Reading the interface of a minibinder with a DUF2188 domain-containing protein

The starting design is a helical minibinder of 70 residues that rests on its target through helices 3 and 4. The target is a DUF2188 domain-containing protein from Hyphomicrobiales, possibly just one domain of it.

Target sequence: MPIYRLEPVDRDSPHWQRSWHRDVCLVGAASEAEARELAAAVFDQVVRHQGREPLVAPWSNKDLVTCTEADSVPDHMAEGMVALPDGLGGWQLRGQGVDSTEIDS

Starting binder sequence: SSKAKYLKLFKYMGKNKVKFKIVKKIYKKYFEKQGIEEKDIKKVLFNLEYYYDKDKEQAIEILKSFLESQ

Here is the predicted structure of the unmutated complex.
Amino acid sequence: MPIYRLEPVDRDSPHWQRSWHRDVCLVGAASEAEARELAAAVFDQVVRHQGREPLVAPWSNKDLVTCTEADSVPDHMAEGMVALPDGLGGWQLRGQGVDSTEIDS
Amino acid sequence: SSKAKYLKLFKYMGKNKVKFKIVKKIYKKYFEKQGIEEKDIKKVLFNLEYYYDKDKEQAIEILKSFLESQ
């Protein structure tokens, strides 16, 4: 199962207003297209349109986000999971937004 | 308004370092009471969980933007 690294470029683009997250992430998916769809599903804001200019979904836009197969991945990363930077040079694993399972402590 | 009260509560709980596991239960219940679809609730809670301890101002902005969109 591939793990994709999605990296934002041009973080100053107004289209990033559509996303709650504009930093690197890892996504477990079968293809680049699926990885981008999963990232958008997790990070695109829930927005009611009120006559505002249309914003492009940045995660699906190849000019705004590069997508490459990841070289190094955290243990236990699987399809449908997303990994976000933990601020210490490592990764924090999360289930996808469609996965309601809460990890017990 | 309940939105303003819940935004203030979020800031208070963050300042007092309440564990997000507790925050999540409170806000999930509030969002459900507001009639928000479960997929949107899961999505916002996922993003709040990530930022709550890493970037408090971003977590506040996520909640604010979500509440304003509802």

All structures and binding outcomes here come from computation, and none from measurement.

Binder residues K43, V44, N47, I62 and F66 gather around W20, in a target loop, while binder Q58 and S65 hydrogen-bond to it. Along helix 3, binder F46 and Y50 lie against the target strand carrying L84 and P85, and binder K54 reaches target D86 and Q92. Each step changes the best design so far, called the parent, and is compared with it. Mutations always refer to the binder.

Step 1. What do Y50->F in helix 3 and E68->S in helix 4 do together? Result: The variant ranks far lower, and the parent stays. Binder Y50 packs against target L84 and P85 and hydrogen-bonds to the P85 backbone, whereas binder E68 only grazes target R48. Losing the tyrosine hydroxyl is a plausible cause, but the variant has no reliable pose and the mutations cannot be separated here.

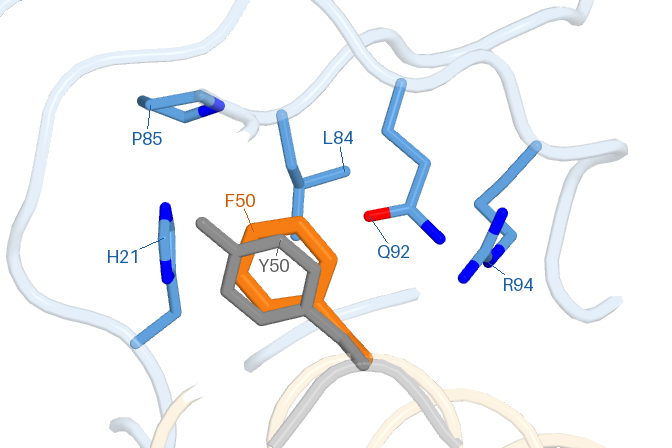
Y50->F near target L84, P85 and Q92, with the variant laid onto the parent's pose, the old side chain gray, the new one orange and target residues blue. Each close-up shows one of several predicted models, with close polar atoms joined by dashes; the discussion ignores those that don't recur across predictions.

Step 2. How does K33->S in helix 2 fare? Result: The ranking is about the same, so the mutation is not kept. Neither lysine nor serine holds a lasting contact with the target, which suggests that this position lies outside the interface.

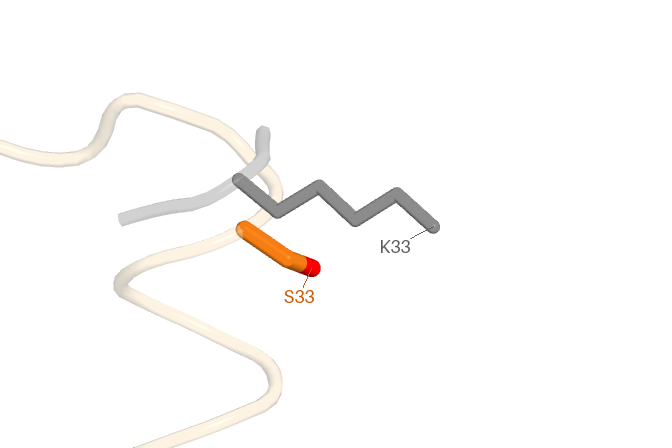
K33->S, with no target residue close enough to be drawn.

Step 3. What follows from S65->M in helix 4? Result: This is expected to hurt, and is dropped. The serine hydrogen-bonds to target W20, and with methionine the binder's placement becomes uncertain. A longer, nonpolar side chain may fit poorly where a small polar one sits.

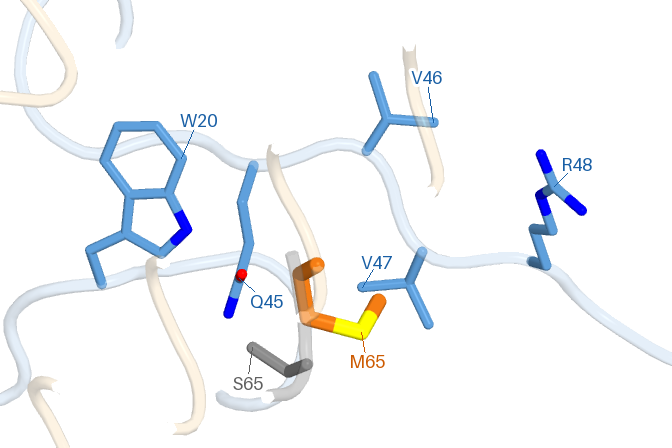
S65->M beside target W20, Q45, V46, V47 and R48.

Step 4. What is the effect of Q58->W in helix 4? Result: The variant ranks far higher and becomes the parent. Like glutamine, tryptophan hydrogen-bonds to the backbone of target W20, but it also packs against target W20 and R22. The indole probably suits this loop because it combines an NH donor with a broad, flat surface. Elsewhere, binder E49 gains a salt bridge to target R94.

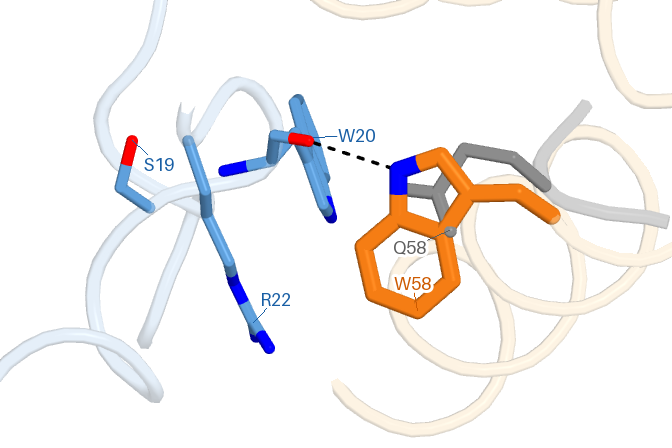
Q58->W beside target S19, W20 and R22.

Step 5. Does K21->L in helix 2 change the prediction? Result: It is expected to hurt a great deal, so the lysine stays. Binder K21 only brushes target D104 and S105, and leucine makes no stable contact. The pose shifts, and binder K43 loses its packing on target W20, A41 and V42, although binder F46 and Y51 now meet target W20. A positive charge near the target's acidic tail may help orient the binder, but such faint contacts do not explain the size of the drop.

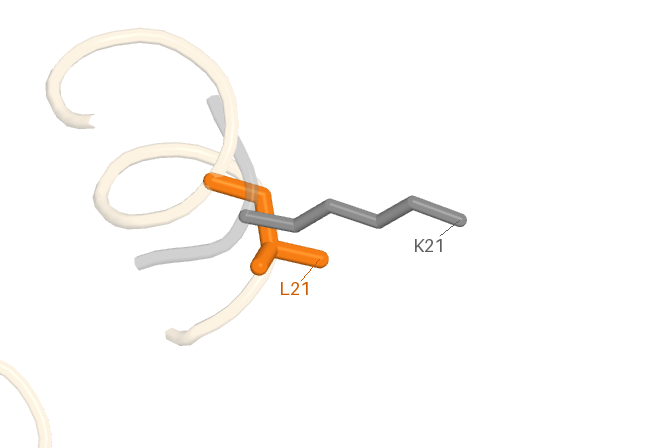
K21->L, with the old binder laid onto the new pose and no target residue close enough to be drawn.

Step 6. Where does N47->F in helix 3 leave the design? Result: It ranks higher, and the mutation is carried forward. Asparagine packs on target W20 and hydrogen-bonds to the backbone of target V42. Phenylalanine gives up that bond and lies against both W20 and F43 of the target, an aromatic setting that likely favors a ring. The pose shifts, bringing binder Y50 and Y51 against target H21, while binder K43 trades a backbone bond with target D44 for one with V42.

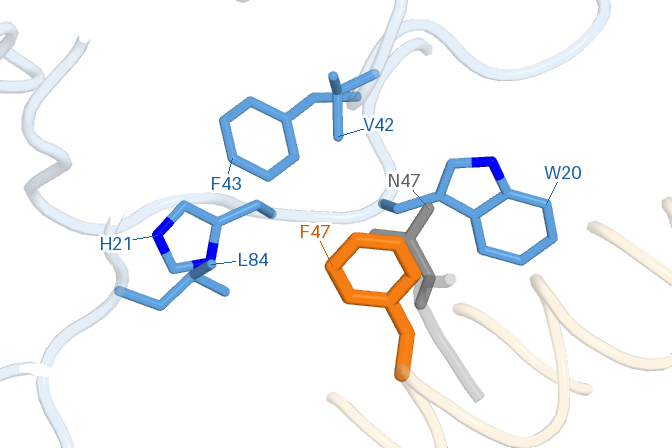
N47->F among target W20, H21, V42, F43 and L84.

Step 7. What does Y50->F in helix 3 do on its own? Result: The variant ranks far lower and is discarded. The ring still packs on target H21, L84, P85 and Q92, but the hydrogen bond to the P85 backbone is gone. Binder K43 also loses its bond to target A41, and binder K54 its packing on target D86. Since only a hydroxyl has been removed, that group appears to hold helix 3 in register.

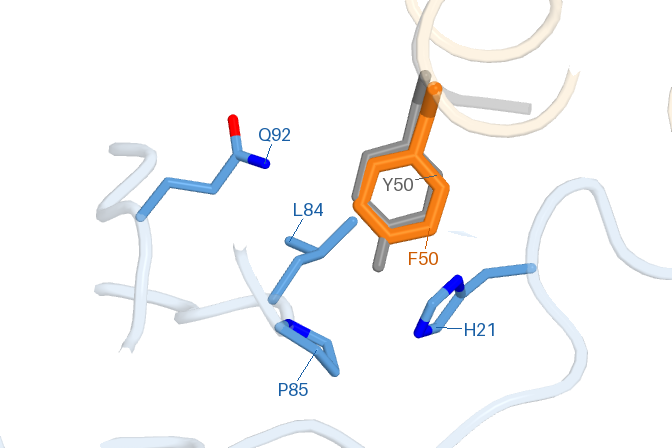
Y50->F against target H21, L84, P85 and Q92.

Step 8. How do K54->R in helix 3 and S65->N in helix 4 fare together? Result: The pair is expected to help, and both mutations enter the parent. Where lysine packs on target D86, arginine hydrogen-bonds to its backbone. Binder S65 by now only skims target Q45, whereas asparagine hydrogen-bonds to target Q17. Binder F46 also gains packing on target L84 and V98, and binder F47 on target V98. Both new side chains offer more hydrogen-bonding options, but neither can be credited alone.

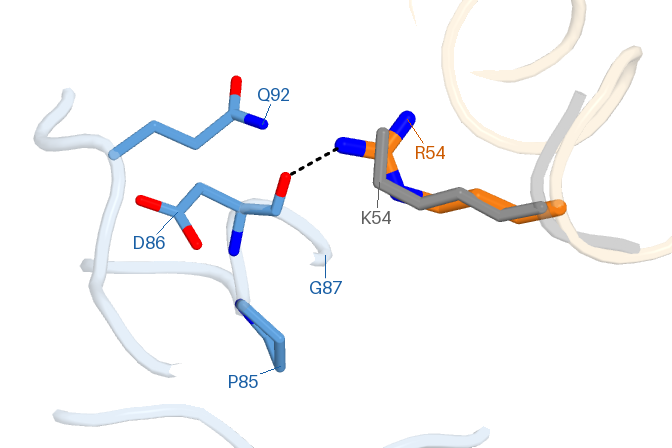
K54->R beside target P85, D86, G87 and Q92.

Step 9. What comes of F46->V in helix 3? Result: The ranking falls far below the parent's, and phenylalanine stays. Its ring packs on target L84, R94 and V98, while valine hardly reaches target L84, R94 and I103. Binder Y50 loses its bond to the target P85 backbone and bonds to target D23 instead. Valine is probably too short to fill this patch and support the neighboring contacts.

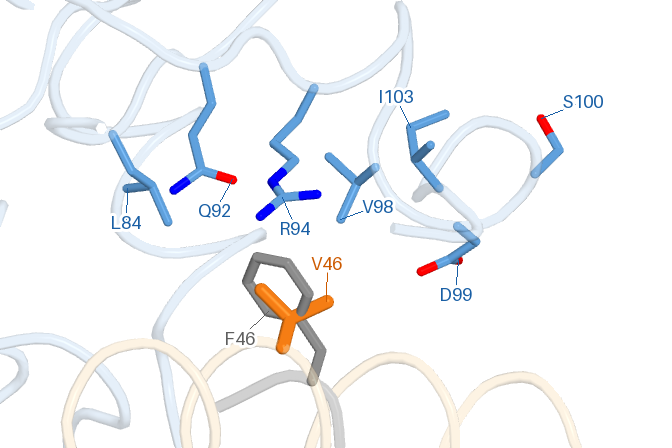
F46->V near target L84, R94, V98 and I103.

Step 10. What happens with K21->R in helix 2? Result: The variant ranks about level with the parent, which is retained. Lysine now packs on target D104, while arginine has no persistent contact, and binder K42 picks up packing on target I103. Set beside the leucine of step 5, this suggests that positive charge or polarity matters more here than a particular contact.

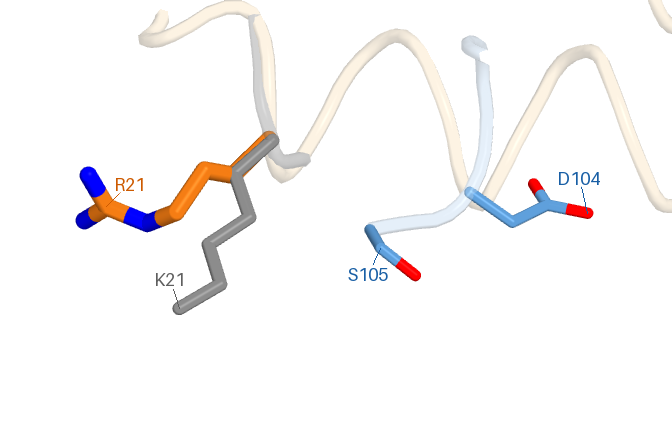
K21->R near target D104 and S105.

Step 11. How does S69->T in helix 4 compare? Result: It is expected to make little difference, and is not adopted. Serine lightly touches target V46 and R48, and threonine, with its extra methyl group, packs on target V47. This small contact at the binder's end seems to add little.

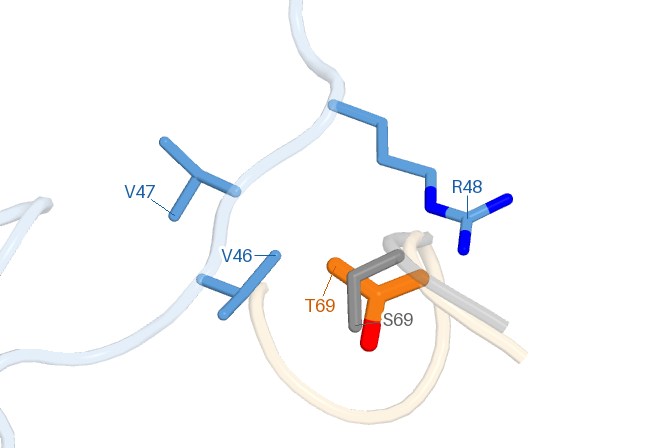
S69->T beside target V46, V47 and R48.

Step 12. What does W58->F in helix 4 do? Result: The variant ranks lower, so tryptophan remains. Binder W58 packs on target W16 and R22 and hydrogen-bonds to the target W20 backbone. Phenylalanine packs on target W20, H21 and R22 but cannot make that bond, and the bonds from binder K43 to target A41 and binder N65 to target Q17 also disappear. Glutamine offers the donor and phenylalanine a ring, so tryptophan probably does best by supplying both.

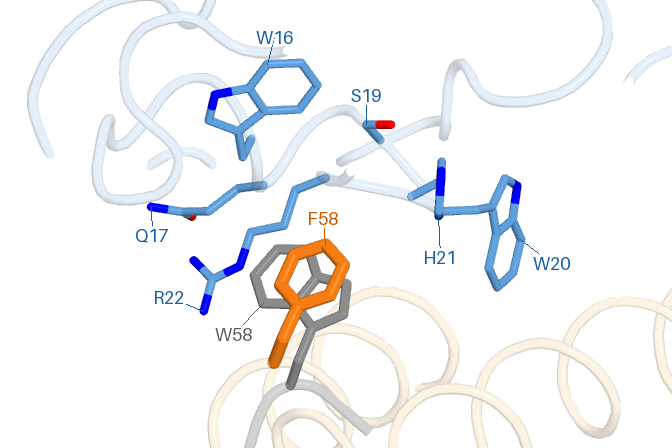
W58->F beside target W16, W20, H21 and R22.

Step 13. What is the effect of D55->N, in the loop between helices 3 and 4? Result: It is expected to hurt, and the parent is unchanged. Aspartate forms a salt bridge with target R22, which asparagine scarcely touches, and binder F47 loses its packing on target V98. The two side chains are nearly the same size, so the negative charge is the likely difference.

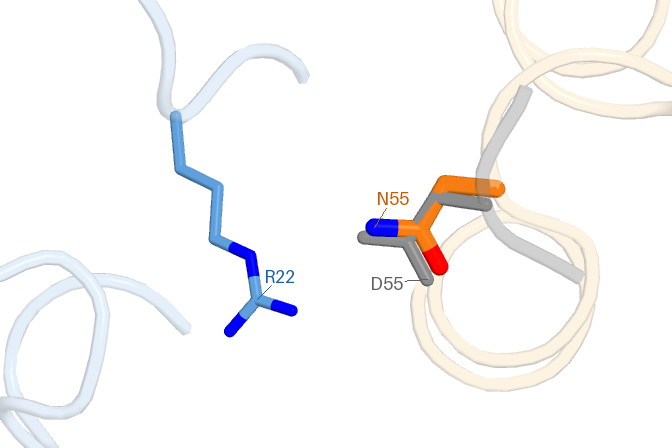
D55->N beside target R22.

Step 14. How does the design respond to K25->R in helix 2 with D55->L in the loop before helix 4? Result: It ranks far lower, and neither mutation is kept. Binder K25 has no regular partner on the target, while leucine at 55 cannot form the salt bridge to target R22. That loss would agree with step 13, but no dependable pose emerges and a contribution from K25->R cannot be excluded.

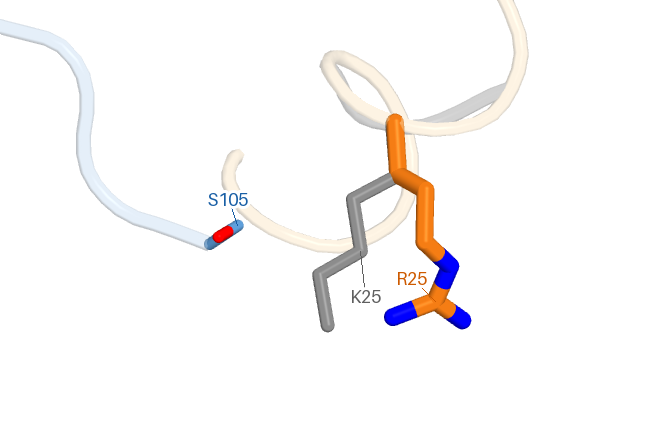
K25->R near target S105, with the variant laid onto the parent's pose.

Step 15. What do E37->K, in the loop before helix 3, and E61->Q in helix 4 do together? Result: The ranking hardly moves, and the parent stands. Binder position 37 makes no sustained contact with either charge. Binder E61 packs on and hydrogen-bonds to target Q17, which glutamine only brushes, so that interaction appears dispensable.

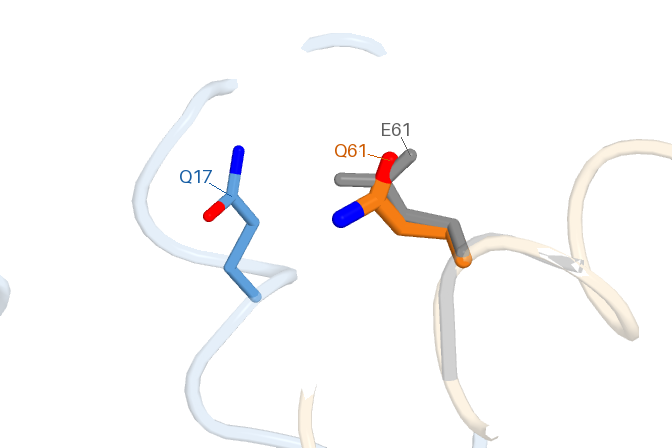
E61->Q beside target Q17.

Step 16. What follows from F47->Q in helix 3 with N65->S in helix 4? Result: This pair is expected to hurt badly and is set aside. In the parent, binder F47 packs on target W20, F43 and V98, and binder N65 hydrogen-bonds to target Q17. The variant has no trustworthy pose. A polar amide in place of the ring is the likelier cause, given step 6 and the serine at 65 in earlier parents, but neither mutation is isolated here.

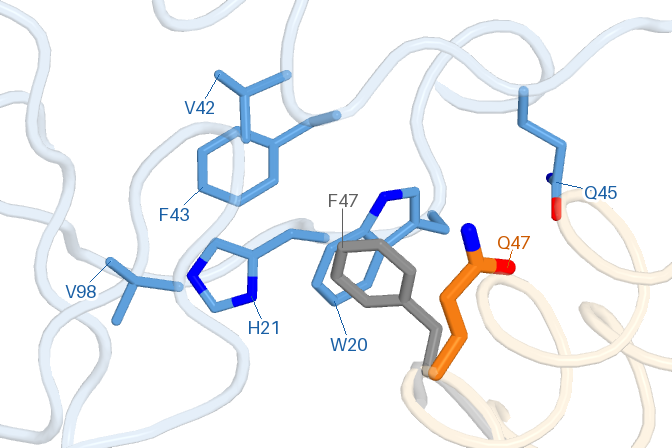
F47->Q among target W20, H21, V42, F43 and V98.

Step 17. How do K24->Q in helix 2 and E61->K in helix 4 fare? Result: The variant ranks much like the parent and does not replace it. Binder position 24 goes from no consistent contact to grazing target S100 and I103. Lysine at 61 lets go of target Q17, and binder N65 loses its bond to that residue too. As in step 15, the contacts with target Q17 seem to carry little weight.

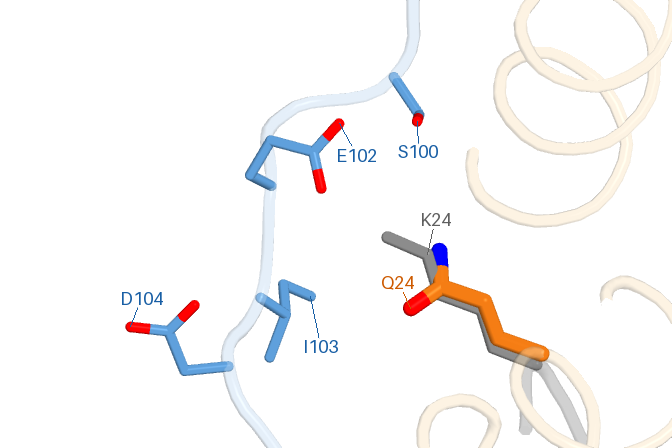
K24->Q near target S100, E102, I103 and D104.

Step 18. What comes of K43->L and Y50->I, both in helix 3? Result: The variant ranks far lower, and both are dropped. Leucine packs on target W20 and V98 but lacks the lysine's bonds to the backbone of target A41 and V42. Isoleucine loses the bond to target P85 and barely reaches target L84 and Q92. Binder R54 leaves target D86 for a salt bridge with target D23. Given step 7, losing the tyrosine could be enough, so the cost of K43->L remains unknown.

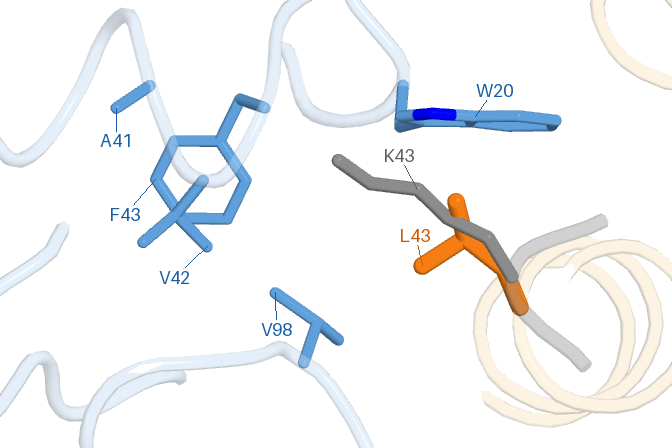
K43->L among target W20, A41, V42, F43 and V98.

Step 19. What does K42->W in helix 3 do? Result: No real change is expected, and the lysine stays. It just touches target S100, and tryptophan just touches target D104. A large ring apparently gains nothing without a surface to settle against.

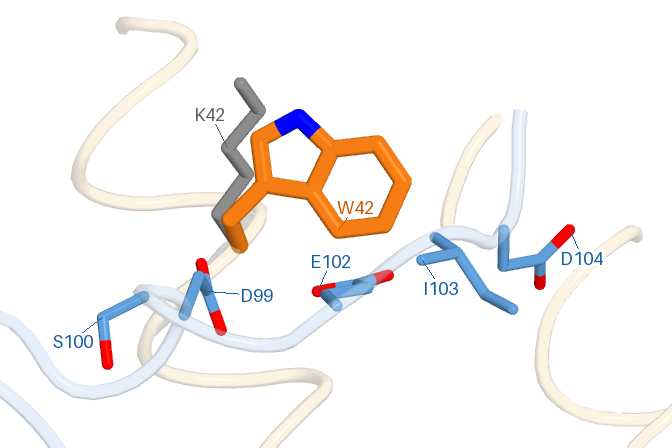
K42->W near target D99, S100, I103 and D104.

The best design overall is the one from step 8, carrying N47->F, K54->R, Q58->W and S65->N. It ranks far higher than the starting design, and its interface is predicted with confidence.

Final binder sequence: SSKAKYLKLFKYMGKNKVKFKIVKKIYKKYFEKQGIEEKDIKKVLFFLEYYYDRDKEWAIEILKNFLESQ

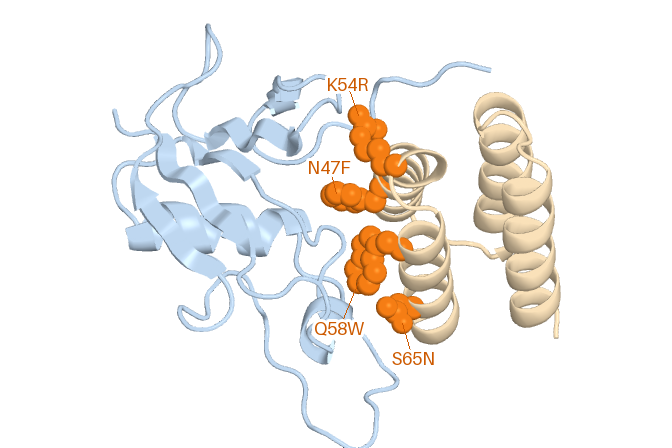
The final complex, with the target pale blue, the binder pale orange and side chains that differ from the start as orange spheres.

The predictions favor a binder that covers target W20 and the nearby hydrophobic surface with aromatic side chains, secured by hydrogen bonds to the target's backbone. On the binder, that means phenylalanine at 46 against target L84, R94 and V98, and phenylalanine at 47 against target W20, F43 and V98. Tyrosine at 50 and tryptophan at 58 each supply a ring and a donor, bonding to target P85 and W20 respectively. Position 55 favors a negative charge opposite target R22, and position 21 accepts lysine or arginine.

Binder R54 and N65 are favored as a pair, with their separate shares unknown. Binder K43, V44, I62 and F66 complete the packing around target W20, and binder Y51 meets target H21, though none of these is tested alone. The changes tried at binder positions 24, 33, 37, 42, 61 and 69 leave the ranking about the same.

The predictions argue against shrinking the ring at binder position 46, removing the donor at 50 or 58, neutralizing 55, or placing leucine at 21 or methionine at 65.